# Side-chain swaps in a minibinder against the mannitol PTS EIIA domain

The target was the PTS EIIA type-2 domain of the mannitol-specific EIICBA component from Buchnera aphidicola subsp. Acyrthosiphon pisum.

Target sequence: FQLNEENIILNQYASNKEEAINIVGKHLVKQGYVKFDYIDSMLEREKMASTWLGESIALPHGTIEAKDSVLKTGIIFCQFPKGVRFGEDVDDIAYLVIGIAAKNNEHIMVVSNITNALDKKDTIQRLSHTTSIKEALSLLTME

Starting 90-residue minibinder: MSEKEEILLYKAGKNLYRVASKLIVKALLREARRSGSEEALREAREIQEELKNPSPESIRKVVKRYVKTQFDVTDEEFENFWRVYLRYSQ

Predicted structure:
């Protein structure tokens, strides 16, 4: 998949993970990755098991049953500078919530691209606090 | 699949193992403390130590369980990933 500035949403606020998932899901719809009903699927999926990845990151995505609501593979990278609790521990706080839409068993490749882009401790910290979409894009596409 | 994509899968395998093993230990310790079981706590710490220096089979089991439960990855998708991972891990 290809990442551009329209995939990056900075400075969002949510009081809980359900609100954060709604924000990210609405952007997935807006950019044409998924149909409207995918958002409810993302909420259902998060109830089954948290998409908390650790290290400030959550990866909300829909259930397998919603595969027909995925129109094309892509992500929405969303920054929550004040954090959103995604895991079971009070310290499991996501500052980076990345919505995933994946077709045709492409989940490992999408997750691989995300984890490799974020595989630097300073990158996660900078992405969590940056106010520049251009800086965020550079950090996410830096090799 | 290109060589660049294969290298990304290999690096992702290492990162997925690191994340998954930490989450496994955290969950085991939390459950052991919740139960009050001294034996469960001892077992959780033994698993923690074992995961610090894993065999290839241990890496496979940990990553497979994690991706299947977190991302609904099929057996076929996992096995294709694992074949690439092994080739680059040698």
């Amino acid at each position: 998949f290809q990442l551009n500035e329209e995939n990056i949403i900075l400075n969002q606020y949510a009081s809980n993970k359900e609100e954060a998932i709604n924000i990210v899901g609405k952007h997935l719809v807006k950019q044409g990755y998924v149909k409207f009903d995918y958002i409810d699927s993302m909420l259902e999926r998060e109830k089954m098991a948290s998409t908390w990845l650790g290290e400030s990151i959550a990866l909300p995505h829909g259930t397998i049953e919603a595969k027909d609501s995925v129109l094309k593979t892509g992500i929405i990278f969303c920054q929550f500078p004040k954090g959103v609790r995604f895991g079971e521990d009070v310290d499991d706080i996501a500052y980076l919530v990345i919505g995933i839409a994946a077709k045709n068993n492409e989940h490992i490749m999408v997750v691989s691209n995300i984890t490799n882009a974020l595989d630097k401790k300073d990158t996660i910290q900078r992405l969590s606090h940056t106010t520049s979409i251009k800086e965020a894009l550079s950090l996410l596409t830096m090799e | 699949m290109s060589e660049k994509e294969e290298i990304l899968l290999y690096k992702a395998g290492k990162n997925l193992y690191r994340v998954a093993s930490k989450l496994i230990v955290k969950a085991l310790l939390r459950e052991a403390r919740r139960s009050g079981s001294e034996e469960a706590l001892r077992e959780a710490r033994e698993i923690q130590e074992e995961l610090k220096n894993p065999s290839p089979e241990s890496i496979r089991k940990v990553v497979k369980r994690y991706v299947k439960t977190q991302f609904d990855v099929t057996d076929e998708e996992f096995e294709n990933f694992w074949r690439v991972y092994l080739r680059y891990s040698q």

The site combined a target helix, carrying Ile108, Met109, Ser112 and Asn116, with neighbouring loops. Binder helix 1 ran along that helix, crossed target Leu53 and reached an acidic loop containing Glu88, Asp89 and Asp92. Helix 3 met target Arg45 and His61, while helix 4 rested against target Ile108. All structures and binding outcomes here were computed, not measured.

## p.Ala12Tyr

The swap p.Ala12Tyr, in helix 1, left predicted affinity essentially unchanged. Alanine had touched target Ser112, and tyrosine also reached Asn113 and Asn116. However, binder Leu8 stopped packing against Asn116, and binder Arg18 lost its salt bridge to target Glu55, so gains and losses may have cancelled. The starting sequence remained the working design.

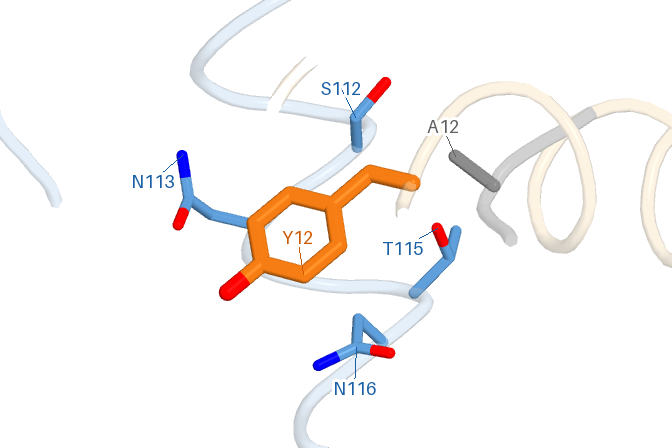
The p.Ala12Tyr swap, with the old side chain in gray, the new one in orange, and target Ser112, Asn113, Thr115 and Asn116 in blue. Here and below, any dashes link polar atoms that lie close in one sampled model; the text follows the consensus of the predictions, so the two can differ.

## p.Val19Leu/p.Asp72Glu

Together, p.Val19Leu/p.Asp72Glu were expected to hurt. Val19 in helix 1 had rested on target Leu53, and Asp72, in the loop after helix 3, on target Ile64. Both swaps lengthened a side chain while keeping its character, yet the mutant could not be placed reliably on the target. Neither could be blamed individually, and the pair was dropped.

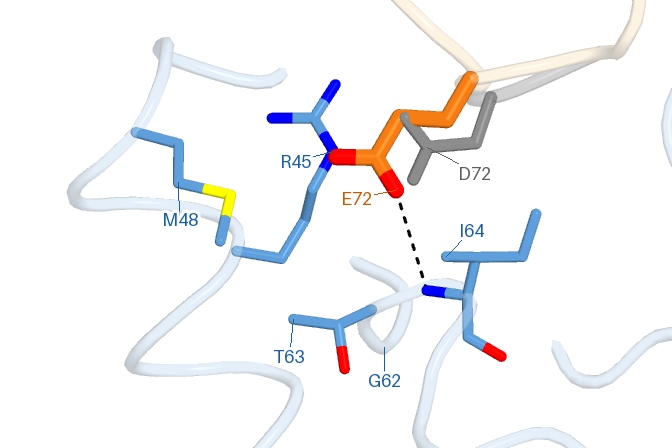
The p.Asp72Glu swap beside target Arg45, Thr63 and Ile64.

## p.Val67Glu

Predicted affinity fell with p.Val67Glu. This helix 3 valine had no persistent target contact, and the mutant gave no dependable binding pose. Possibly the carboxylate landed in nonpolar surroundings, where shedding water is costly. The working design kept valine.

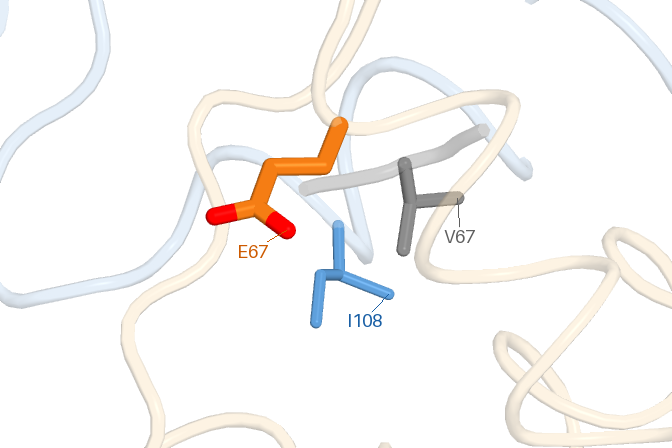
The p.Val67Glu swap with target Ile108.

## p.Glu77Gln

The modelled interface deteriorated with p.Glu77Gln in helix 4. Glutamate had packed against target Asn105 and Ile108 and hydrogen-bonded to the backbone of His107 and Ile108. Glutamine bonded to the backbone of target Asn104 instead. A carboxylate suits the exposed amides at the start of a helix, which may explain why the neutral replacement fared worse. It was not kept.

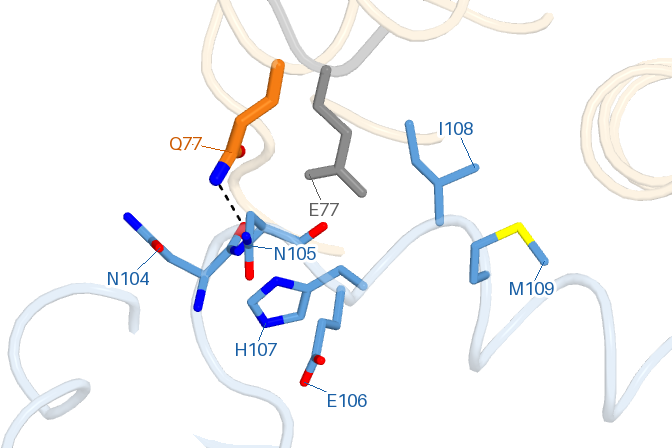
The p.Glu77Gln swap next to the target stretch from Asn104 to Met109.

## p.Leu9Asn/p.Lys26Tyr

The helix 1 pair p.Leu9Asn/p.Lys26Tyr was predicted to be very harmful. Leu9 had lain against target Met109, while Lys26 had formed salt bridges with target Asp89 and Asp92. No trustworthy complex emerged, and the mutant was discarded. Losing the hydrophobic contact, the positive charge or both could have been responsible.

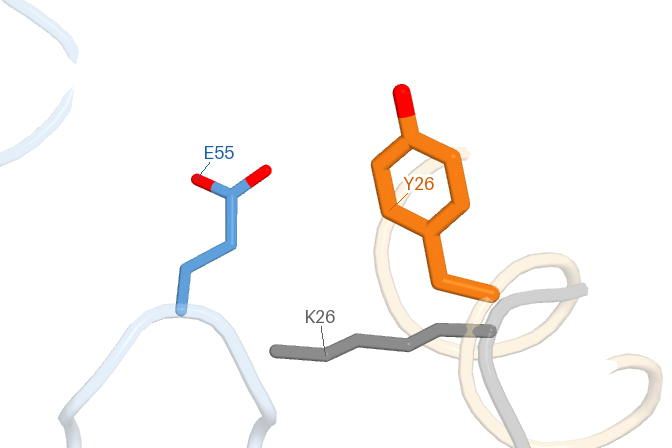
The p.Lys26Tyr swap with target Glu55, the old binder overlaid on the new pose.

## p.Val67Leu/p.Asp72Glu

With p.Val67Leu/p.Asp72Glu, predicted affinity rose sharply. Leu67 reached target Ile108, which valine had not steadily touched. Glu72 kept the packing against target Ile64 and added a hydrogen bond to its backbone, despite lying near the like charge of target Glu65. Binder Leu16 and Leu23 also gained contacts with target Val111 and Leu53, respectively.

Better hydrophobic packing plausibly outweighed the losses, which included the bridge from binder Arg18 to target Glu55, although this comparison alone could not divide the credit. Both swaps entered the working design.

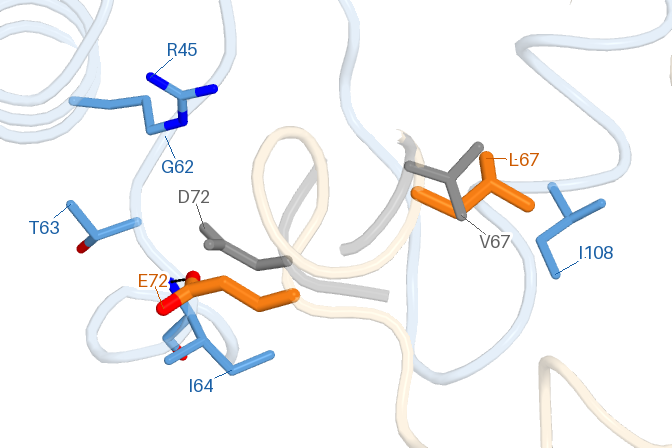
The p.Val67Leu/p.Asp72Glu pair with target Arg45, Thr63, Ile64 and Ile108.

## p.Arg18Lys/p.Gln70Tyr

The mutant p.Arg18Lys/p.Gln70Tyr was expected to hurt badly. In helix 1, lysine preserved arginine's salt bridge to target Asp119. In helix 3, Gln70 had bonded through its backbone to target Arg45 and His61, and through its side chain to Arg45 and the Ser50 backbone. Tyrosine exchanged that network for packing against target Leu53.

The binder also shifted, and its Leu8 lost hold of target Asn116. The missing network was a plausible cause, but the swaps were not separated, and neither was retained.

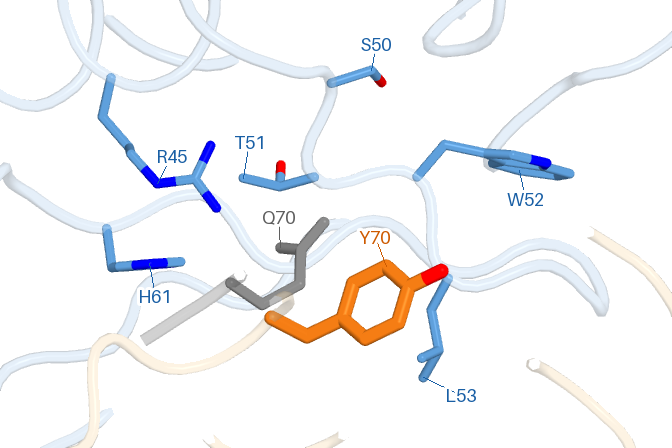
The p.Gln70Tyr swap among target Arg45, Ser50, Leu53 and His61.

## p.Gln70Asp

On its own, p.Gln70Asp made predicted affinity fall steeply. The residue's backbone bonds to target Arg45 and His61 survived, but its side-chain bonds to Arg45 and Ser50 did not. Binder Leu16 and Leu23 also lost their recently gained contacts. Aspartate is shorter than glutamine and lacks its amide donor, so reach and hydrogen bonding apparently mattered more than placing a negative charge near an arginine. Gln70 stayed.

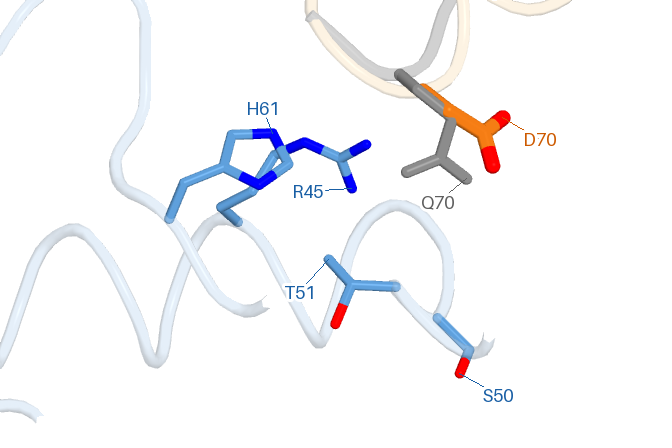
The p.Gln70Asp swap with target Arg45, Ser50, Thr51 and His61.

## p.Val19Leu

The modelled interface improved when p.Val19Leu was made alone. Leucine kept the contact with target Leu53 and extended to Glu55, which regained its salt bridge with binder Arg18. The longer side chain seemed to fill this spot better, and it joined the working design.

This mutant differed from the unfavorable p.Val19Leu/p.Asp72Glu mutant only by having Leu67, which pointed to an important role for that leucine in this background.

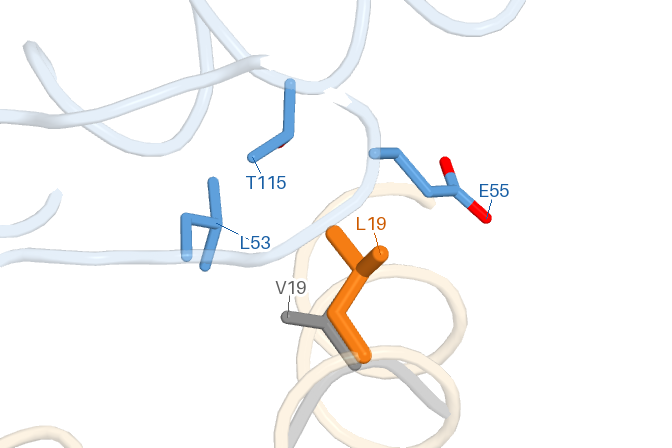
The p.Val19Leu swap near target Leu53, Glu55 and Thr115.

## p.Ala12Ser

The swap p.Ala12Ser was predicted to be slightly helpful. Serine sat against target Ser112 as alanine had, and added a hydrogen bond to it. A small hydroxyl group probably suited this polar face of the target helix, although binder Lys4 lost its salt bridge to target Glu143. Ser12 was carried forward.

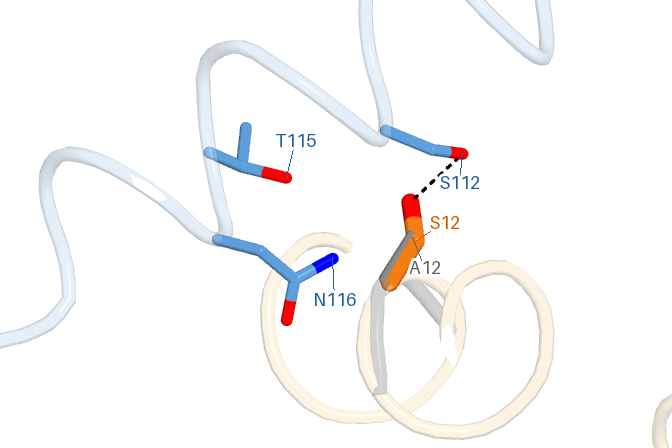
The p.Ala12Ser swap facing target Ser112, Thr115 and Asn116.

## p.Ala20Gln

Predicted affinity held about level with p.Ala20Gln in helix 1. Alanine had made no lasting target contact, and glutamine only grazed target Leu53. The position appeared too peripheral for the extra length to matter, so the working design kept alanine.

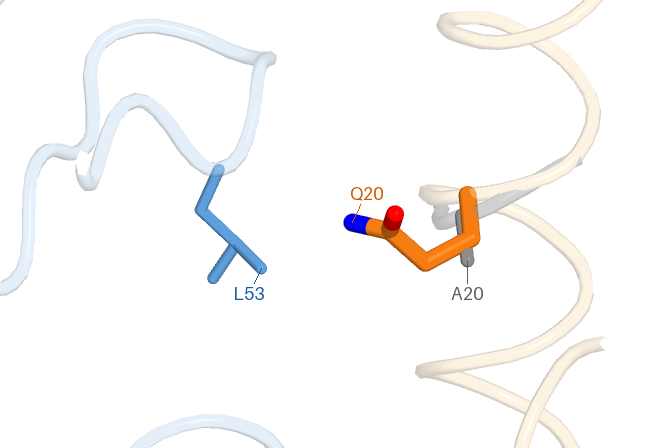
The p.Ala20Gln swap with target Leu53.

## p.Arg30Tyr

A large fall in predicted affinity followed p.Arg30Tyr. This helix 1 arginine had packed against target Glu88 and formed salt bridges with Glu88 and Asp89. With tyrosine, the binder's placement became uncertain, so no new contacts could be trusted. The likely reading was that the acidic loop needed a positive partner here, and arginine was retained.

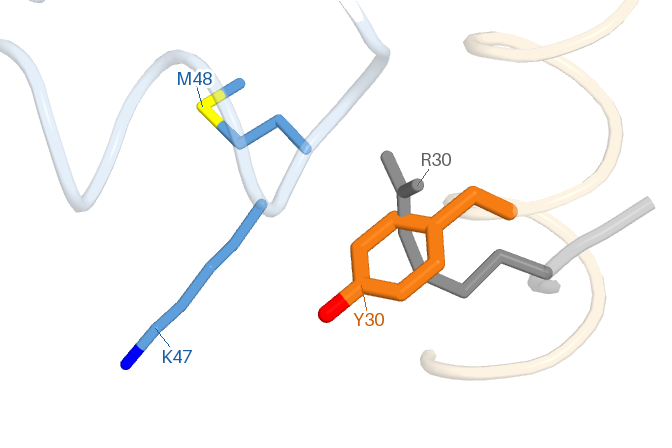
The p.Arg30Tyr swap with target Lys47 and Met48, the old binder superimposed on the new pose.

## p.Leu8Ala

Trimming a helix 1 side chain with p.Leu8Ala was predicted to be harmless. Leucine's packing against target Ser112, Asn113 and Asn116 disappeared, but the hydrogen bond from its backbone to Asn116 remained, and the backbone of binder Ser12 gained one too. Leucine may have contributed little against such polar neighbours. With no clear gain, the swap was not adopted.

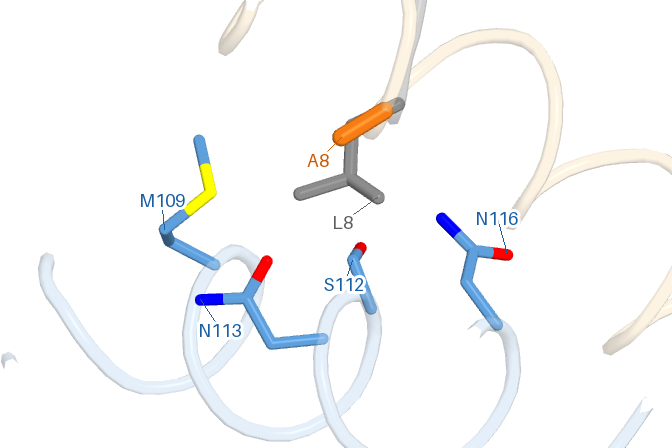
The p.Leu8Ala swap opposite target Met109, Ser112, Asn113 and Asn116.

## p.Glu5Trp

Near the start of helix 1, p.Glu5Trp was expected to hurt. Tryptophan touched target Met109, as glutamate had, but binder Leu9 lost its contact with that methionine, and binder Asn15 lost a hydrogen bond to target Asp119. Aromatic rings often pair well with methionine, but this one may have displaced a useful neighbour. Glu5 stayed.

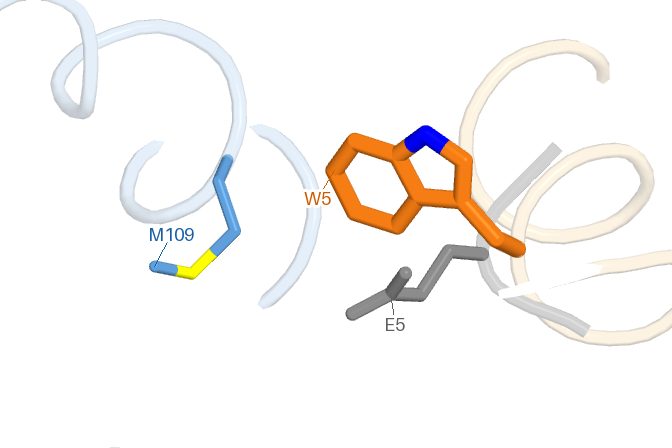
The p.Glu5Trp swap beside target Met109.

## p.Leu8Ala/p.Val63Met

The modelled interface deteriorated markedly with p.Leu8Ala/p.Val63Met. Ala8 again kept only its backbone bond to target Asn116, and position 63 in helix 3 had no steady target contact with either side chain. Elsewhere, binder Glu5 and Leu9 came off target Met109, and binder Arg18 lost its bridge to target Asp119.

Because p.Leu8Ala alone had been neutral, the comparison implicated Met63, at least alongside Ala8. No direct contact explained its effect, though it may have disturbed packing between the binder's helices. The pair was rejected.

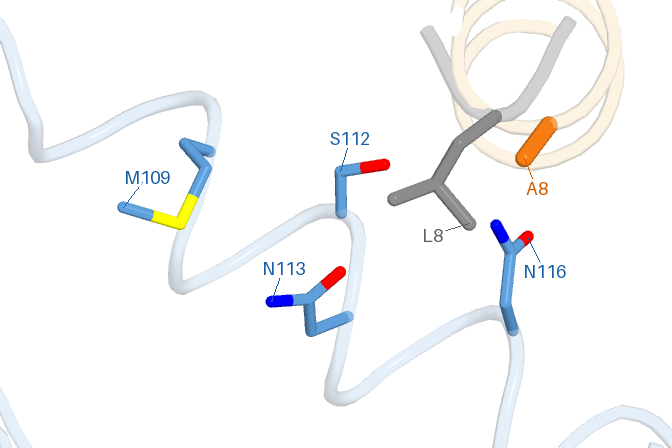
The p.Leu8Ala swap in the double mutant, with target Met109, Ser112, Asn113 and Asn116.

## The best design

The best design carried p.Ala12Ser/p.Val19Leu/p.Val67Leu/p.Asp72Glu. Its interface was modelled with confidence, and its predicted affinity stood far above that of the start.

Final sequence: MSEKEEILLYKSGKNLYRLASKLIVKALLREARRSGSEEALREAREIQEELKNPSPESIRKVVKRYLKTQFEVTDEEFENFWRVYLRYSQ

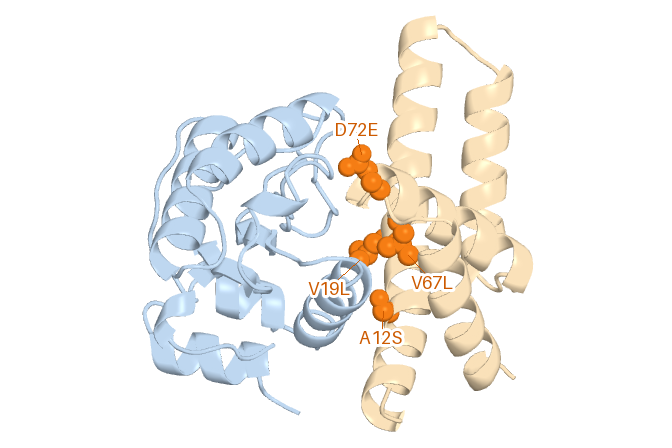
The final complex, with the target in pale blue, the binder in pale orange and the p.Ala12Ser/p.Val19Leu/p.Val67Leu/p.Asp72Glu side chains as orange spheres.

## What this target wanted from a binder

The predictions favored nonpolar side chains over the target's hydrophobic patches. Binder Leu67, Val73 and Phe81 covered target Ile108, binder Leu16 and Phe71 met Val111, binder Leu19 and Leu23 covered Leu53, and binder Leu9 met Met109.

Around these, they favored well-matched polar groups on the binder: glutamine at 70 for target Arg45 and Ser50, glutamate at 77 (tested only in the starting background) and, slightly, serine at 12 for target Ser112. Positive charges along helix 1 complemented the target's acids, with Arg18 facing Glu55 and Asp119, and Lys26 and Arg30 facing the Glu88 to Asp92 loop. Binder Glu72 bonded to the target backbone, but its separate value was never established.

Binder positions 8 and 20 tolerated the single swaps tried. The predictions argued against putting an acid at 67, shortening Gln70 to aspartate, trading Arg30 for an aromatic ring, or adding bulk at 5 and probably 63.